Mutating an antibody Fv against a Synergistaceae heme-binding protein

The target was a heme-binding protein from a Synergistaceae bacterium.

Target sequence: MALNLKKAESILKKAVLKSEELNLNVAIAIFDSENDLVLFQKMDNTPDLCVKLSQAKALTALKLMNDTDKFSYLVTKNTGILSGIRYEGSISLIGGGKIILENGLAVGALGISGGTEEQDVEVAAFAISDCV

Starting Fv, with the heavy (H:) and light (L:) chains each numbered sequentially: VH: DVQLQESGPSLVKPSQTLSLTCSVTGDSITSAAWSWIRKFPGNRLEYMGYVTSSGSTGYNPSLKSRISITRDTSKNQYYLDLNSVTTEDTATYYCANYYRGYWGQGTLVTVSA VL: DIVLTQSPATLSVTPGNSVSLSCRASQSVSSSLHWYQQKSHESPRLLIKYASQRASGIPSRFRGRGRGTRFRLSINSVETEDFGMYFCQQSLLFPYTFGGGTKLEIK

Computed backbone of the complex, before any changes:
Amino acid sequence: MALNLKKAESILKKAVLKSEELNLNVAIAIFDSENDLVLFQKMDNTPDLCVKLSQAKALTALKLMNDTDKFSYLVTKNTGILSGIRYEGSISLIGGGKIILENGLAVGALGISGGTEEQDVEVAAFAISDCV
Amino acid sequence: DVQLQESGPSLVKPSQTLSLTCSVTGDSITSAAWSWIRKFPGNRLEYMGYVTSSGSTGYNPSLKSRISITRDTSKNQYYLDLNSVTTEDTATYYCANYYRGYWGQGTLVTVSA
Amino acid sequence: DIVLTQSPATLSVTPGNSVSLSCRASQSVSSSLHWYQQKSHESPRLLIKYASQRASGIPSRFRGRGRGTRFRLSINSVETEDFGMYFCQQSLLFPYTFGGGTKLEIK
């Protein structure tokens, strides 16, 4: 089961709307379950770091099959685990990466970067709120 | 200092359109998102909708397309129109930028024949 | 719509004592839960944003905790100016919703 462009565009539109409500500029990355980029948008005045970070959050959610803030919460409660984690490339444990579901099945992931961690999670959650 | 002030009629007849104005001073309405929120008798609060810095809107589905939020950037004002009101729309209406904690003082609108 | 249930409906306290107010969400709102104070004849005032972050100018006696579906607002050493209504509000899923409120009153 694959994430199609029409669904990705709907998710993107909702992410932009919520970001504007929060007065945020974000980078929005949407990947399918094959780790292929389906759609990406950088809002004007978004910091350049957010381009790579939004993509890393989405890909990390797919690798973990879970939202990045949930895994990050577990890791930060155990400083020994946090200090032992090593990564390279496109991995981020910062909140804002979320699994996209269709009929309970993971079909892709969304990554948001540009606000605080809480704001990025809020934008991501709003954007996929109709994906169940 | 940002200030918001609601204005409009305090009494509206059923089936008419309730129209309110929010005047914003101390900030440009194009720099943030702005909301309408109402408080019914009995302390129940309802988030009605918003307009963003780009002019996009979001409306509470409970208002069934009766709601319109617009703005006039040259006057630094934004507006609420609520069509086909009933007595159940009697409430204190607030304009707000709730993320920054800026709320107007509220205006009571009574819907009565 | 996400329902926010506040308890108790009324809380009587002697100034100087501490209190805790509860807000429960019908489904997870992550950390997107905010607390407002509204005194008689005043507009709502933002106290806590994102469960635990005090808004600008809010005294340290106000503290928020929680994540997911269960949230609390604590007021350490209640002052006479603290009496009034307290509302929780979620901003995760539109339409955003408010709790029914807790009235904090003098004992």

All structures and binding effects here are model predictions, and experiments might show something different.

The first trial made the mutation L:S91L in CDR-L3. The serine hydrogen-bonded to target E122 and made a backbone hydrogen bond to target K18 (residues without a prefix are the target's throughout). The change was predicted to diminish binding severely, and the Fv could no longer be placed reliably. Leucine has no hydroxyl to offer E122 and probably crowded this charged spot.

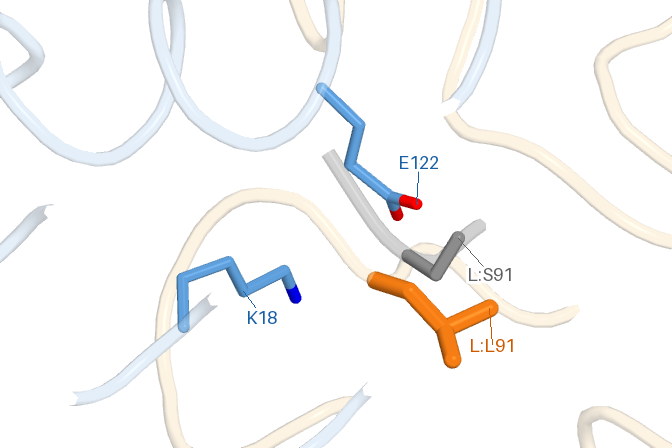
L:S91L beside target K18 and E122, with the old side chain in gray, the new one in orange and target residues in blue. Dashes in these pictures mark polar contacts in a single prediction; the discussion ignores those that don't recur across predictions.

Next came H:R100K in CDR-H3, where the arginine only grazed N23. The swap was predicted to be harmless but no improvement, so the parent sequence stayed. The lysine found no lasting partner, while H:Y98 settled against E21. Exchanging one cation for another at the fringe apparently mattered little.

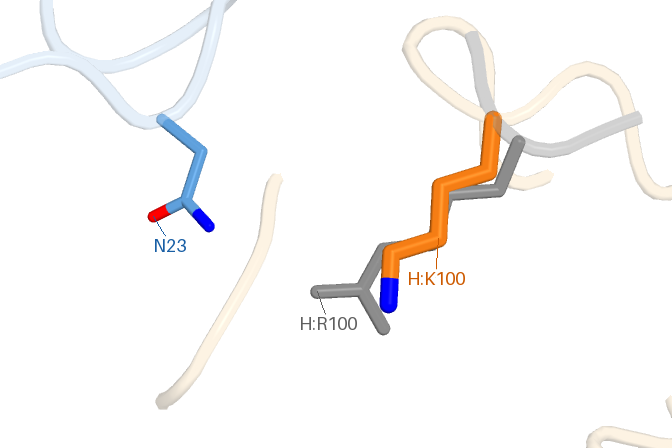
H:R100K near target N23.

The third trial combined H:S54R, H:Y98W and L:S32T. H:S54 hydrogen-bonded to E20, H:Y98 brushed E21, and L:S32 lay against E122 and hydrogen-bonded to it. The predicted effect was negative. The arginine formed a salt bridge with E20 and the tryptophan a hydrogen bond with E21, but the threonine touched E122 without bonding, and L:L92 lost contact with that glutamate. The losses around E122 may have outweighed the gains, though no mutation could be singled out.

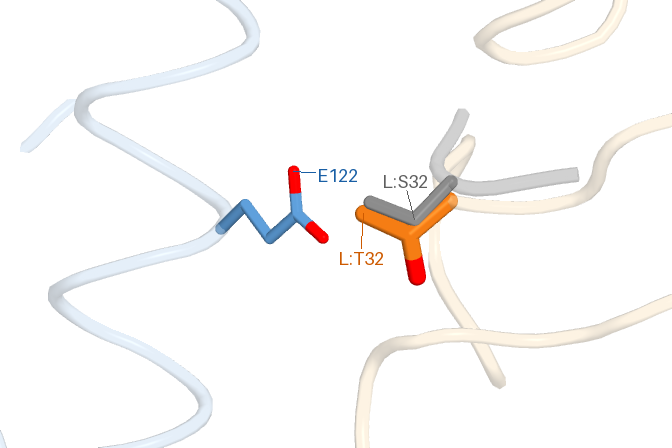
L:S32T beside target E122.

L:S32Y, L:L93H and L:Y96K followed together. These replaced the serine at E122, a leucine resting on S129, and a tyrosine that lay against E21 and hydrogen-bonded to both it and K18. The set was strongly disfavored by the calculation, and no dependable binding mode emerged. An aromatic ring may have been too large for the serine's place, and the lysine could have been repelled by K18.

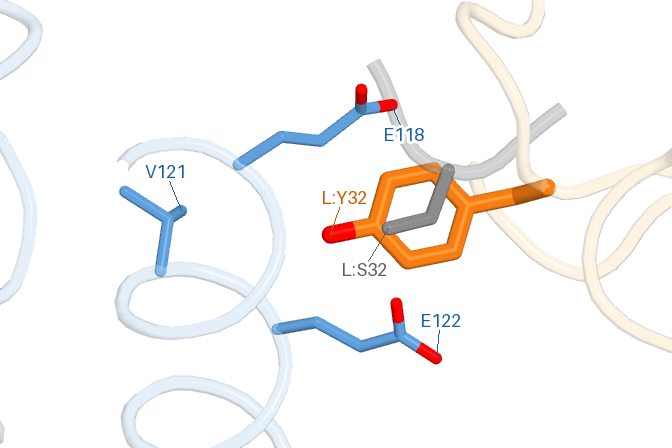
L:S32Y with target E118, V121 and E122.

The fifth trial introduced H:A33S, L:S30L and L:L92F. The alanine sat against E21, the serine had only glancing contact with D69 and V121, and the leucine leaned on E122 and A125. The combination was predicted to be very damaging and left the Fv's position uncertain. Added bulk on the light chain or added polarity at H:33 could have been responsible, but there were no reliable contacts to decide between them.

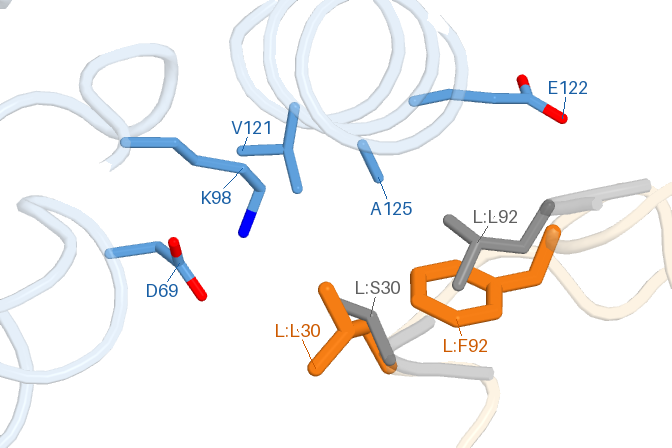
L:L92F and L:S30L with target D69, K98, V121, E122 and A125.

The sixth trial brought H:Y50L, H:Y99R and L:S32V. The two tyrosines touched E21 and L22, respectively, and the serine was again the one bonded to E122. These mutations were predicted to be tolerated, without a gain, and were not kept. The leucine still touched E21. The arginine lay along E21 and L22 and formed salt bridges with E21 and E122, although it came close to the like-charged K18. The valine touched E122, but neither it nor L:S91 hydrogen-bonded there, and L:Y50 lost Q119. The salt bridges plausibly made up for those losses.

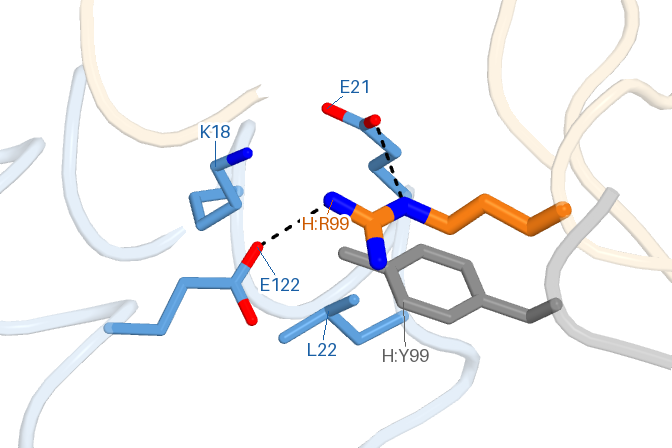
H:Y99R among target K18, E21, L22 and E122.

H:A33R, H:Y99H and L:L92K were then tried at once, replacing the alanine against E21, the tyrosine on L22 and the leucine on E122 and A125. The calculation disfavored them heavily and gave no trustworthy complex. Cations might seem suited to these glutamates, but an arginine may not have fitted where an alanine already reached the target, and the lysine could have met K98.

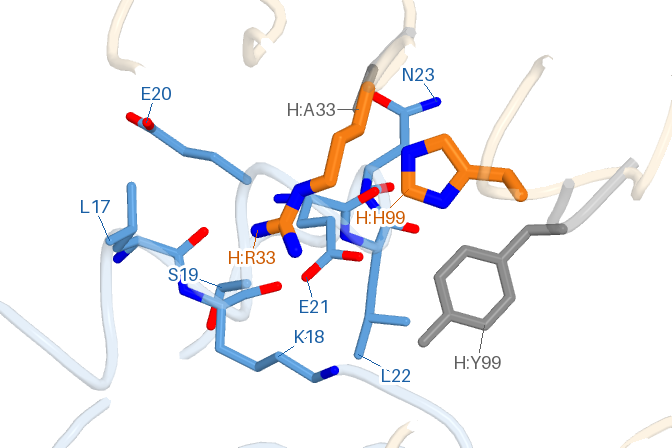
H:Y99H and H:A33R laid onto the parent's pose, beside target residues L17 through N23.

The eighth trial made L:S32R alone, exchanging the hydroxyl bonded to E122 for a long, positive side chain. This was predicted to be very harmful, and the placement of the Fv became unreliable. Size seemed the likeliest cause, since variants with threonine or valine here had kept a defined binding mode, whereas the one with tyrosine had not.

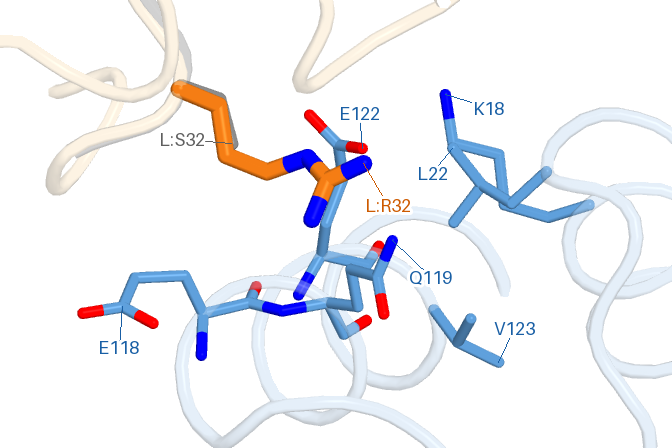
L:S32R laid onto the parent's pose, with target K18, L22, E118, Q119, E122 and V123.

L:Y96L came next, at the CDR-L3 tyrosine that hydrogen-bonded to K18 and E21. The predicted effect was strongly negative, with no convincing arrangement of the complex. A tyrosine hydroxyl can both accept from a lysine and donate to a glutamate. Leucine can do neither, and probably left both charges poorly satisfied.

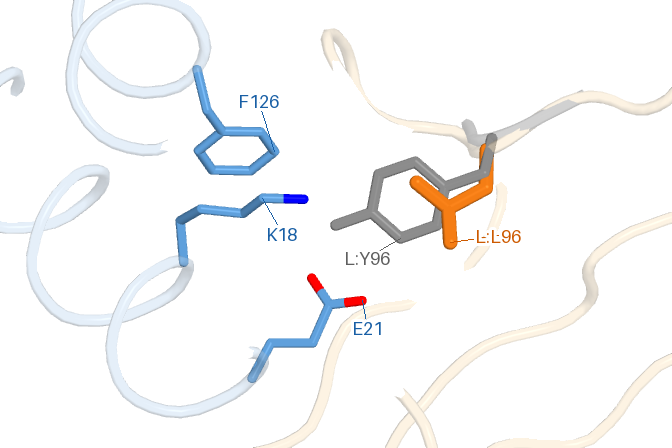
L:Y96L laid onto the parent's pose, with target K18, E21 and F126.

The tenth trial made H:Y50Q in CDR-H2, where the tyrosine rested against E21 without a hydrogen bond. The mutation was predicted to boost binding and entered the parent sequence. Glutamine kept the contact and added a hydrogen bond to E21, while H:Y99 gained one to that residue's backbone. The flexible amide likely served the carboxylate better than the ring had.

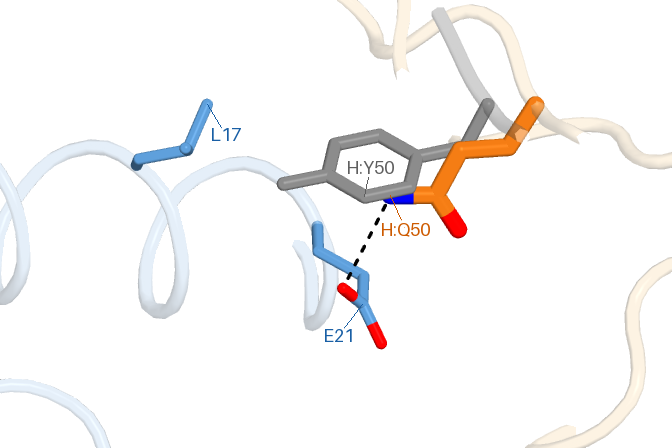
H:Y50Q with target L17 and E21.

On this new parent, L:L92Y replaced the leucine touching E122 and A125. It was predicted to be advantageous and was carried forward. The tyrosine gave up E122, stayed on A125 and hydrogen-bonded to K98 on a target strand. That added reach to a polar partner probably explained the gain. Phenylalanine lacks the hydroxyl, but it had been tried only alongside other mutations, so the comparison was inconclusive.

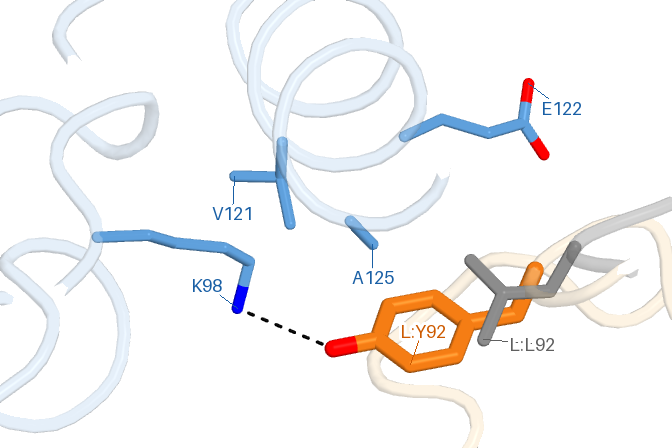
L:L92Y with target K98, V121, E122 and A125.

The twelfth trial changed CDR-H2 with H:T52V, H:S53P and H:G58L. The threonine touched and hydrogen-bonded to E20, the serine only skimmed it, and the glycine had no persistent contact. The set was favored by the calculation and joined the parent sequence. Valine lay across L17, E20 and E21, proline met E20, and leucine reached F126, while H:R100 gained a hydrogen bond to N23. Broader nonpolar contact seemed to repay the lost threonine bond, and proline may have stiffened the loop, but the credit could not be divided.

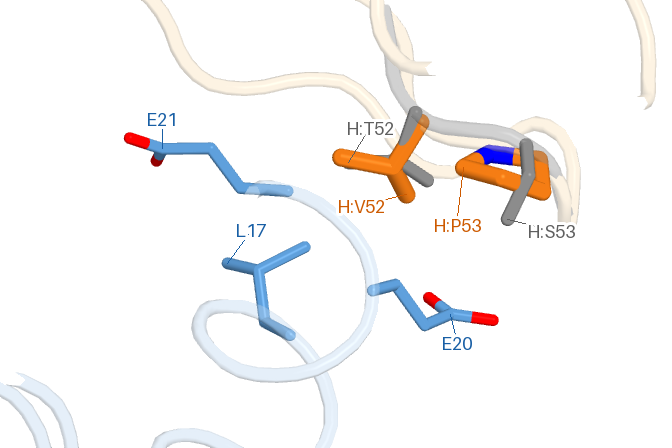
H:T52V and H:S53P with target L17, E20 and E21.

H:Y98W, H:Y99K and L:S31G followed. By now H:Y98 touched and hydrogen-bonded to E21, while H:Y99 covered E21 and L22 and hydrogen-bonded to N23. L:S31 made only faint contact with E118. Binding was predicted to diminish sharply. The tryptophan scarcely reached E21, and the glycine had no regular partner. The lysine kept E21 and L22 and bonded to the E21 backbone, but N23 lost its hydrogen bonds to H:99, H:S31 and H:R100. The heavy chain's loosened hold on E21 and N23 was a likely cause.

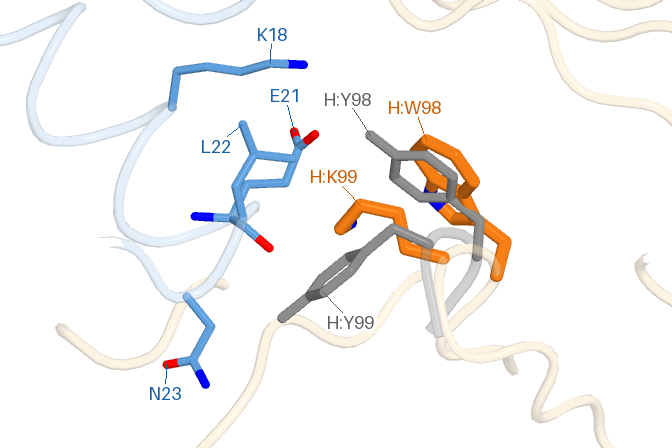
H:Y99K and H:Y98W with target K18, E21, L22 and N23.

The fourteenth trial made H:Y99W alone, at the same tyrosine spanning E21, L22 and N23. It was predicted to leave binding about the same and was not adopted. Tryptophan lay against those residues and hydrogen-bonded to the E21 backbone instead of N23. H:S54 gained a backbone hydrogen bond to E20, and H:V52 lost L17. The exchanges appeared to cancel.

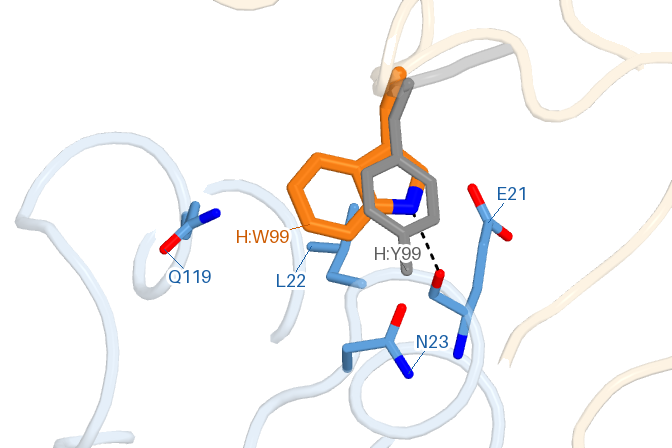
H:Y99W with target E21, L22, N23 and Q119.

Then H:L58M, H:R100K and L:Y96E were combined. The leucine touched F126, the arginine now hydrogen-bonded to N23, and the tyrosine bridged K18 and E21. This was predicted to be harmful. Methionine kept F126 and added L17, but the lysine let go of N23. The glutamate formed a salt bridge with K18 while sitting close to the like-charged E21. The backbone hydrogen bonds from H:S31 to N23 and L:S91 to K18 disappeared, as did the L:L93 contact with S129. Repulsion from E21 may have contributed, along with the losses at N23.

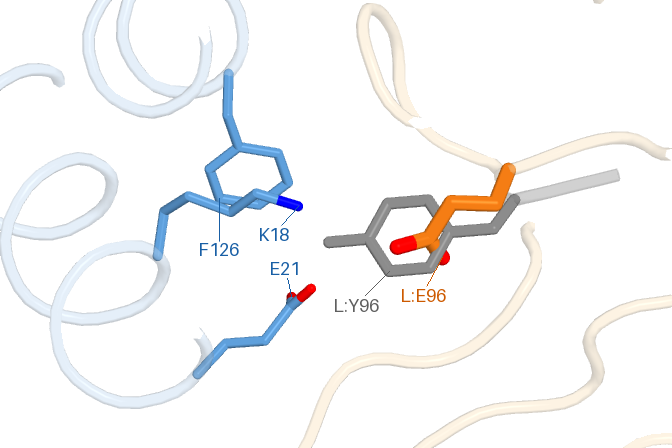
L:Y96E with target K18, E21 and F126.

The best design was therefore the one from the twelfth trial, carrying H:Y50Q, H:T52V, H:S53P, H:G58L and L:L92Y. It was predicted to bind far better than the starting Fv, with a confidently modelled interface.

Final sequence: VH: DVQLQESGPSLVKPSQTLSLTCSVTGDSITSAAWSWIRKFPGNRLEYMGQVVPSGSTLYNPSLKSRISITRDTSKNQYYLDLNSVTTEDTATYYCANYYRGYWGQGTLVTVSA VL: DIVLTQSPATLSVTPGNSVSLSCRASQSVSSSLHWYQQKSHESPRLLIKYASQRASGIPSRFRGRGRGTRFRLSINSVETEDFGMYFCQQSYLFPYTFGGGTKLEIK

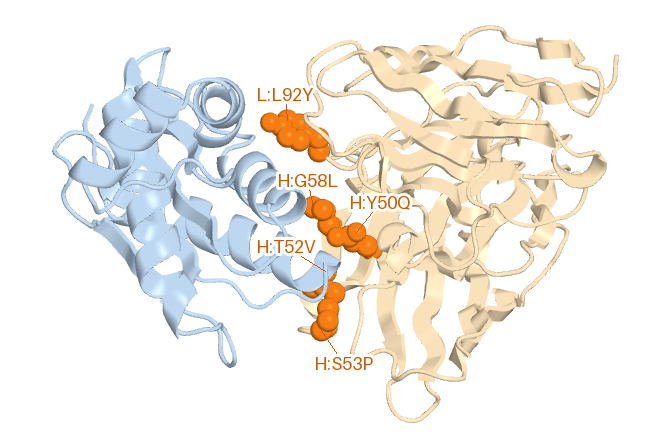
The final complex, with the target in pale blue, the binder in pale orange and side chains that differ from the start as orange spheres.

Overall, the predictions favored neutral hydrogen-bonding groups against the charged helical residues K18, E21 and E122. That meant tyrosine at L:96, glutamine at H:50 and small serines at L:32 and L:91, supported by H:Y98 and L:Y50. Around this center they favored a tyrosine at L:92 reaching K98 and, as a group, nonpolar side chains at H:52, H:53 and H:58 covering L17, E20 and F126. H:99 accepted either tyrosine or tryptophan over L22, and the hydrogen bonds to N23 appeared worth preserving. The predictions argued against bulk at L:32, leucine at L:91 or L:96, and, less directly, any replacement of H:A33. Adding charge to match the target was no shortcut, since no variant with a new salt bridge was predicted to improve on its parent.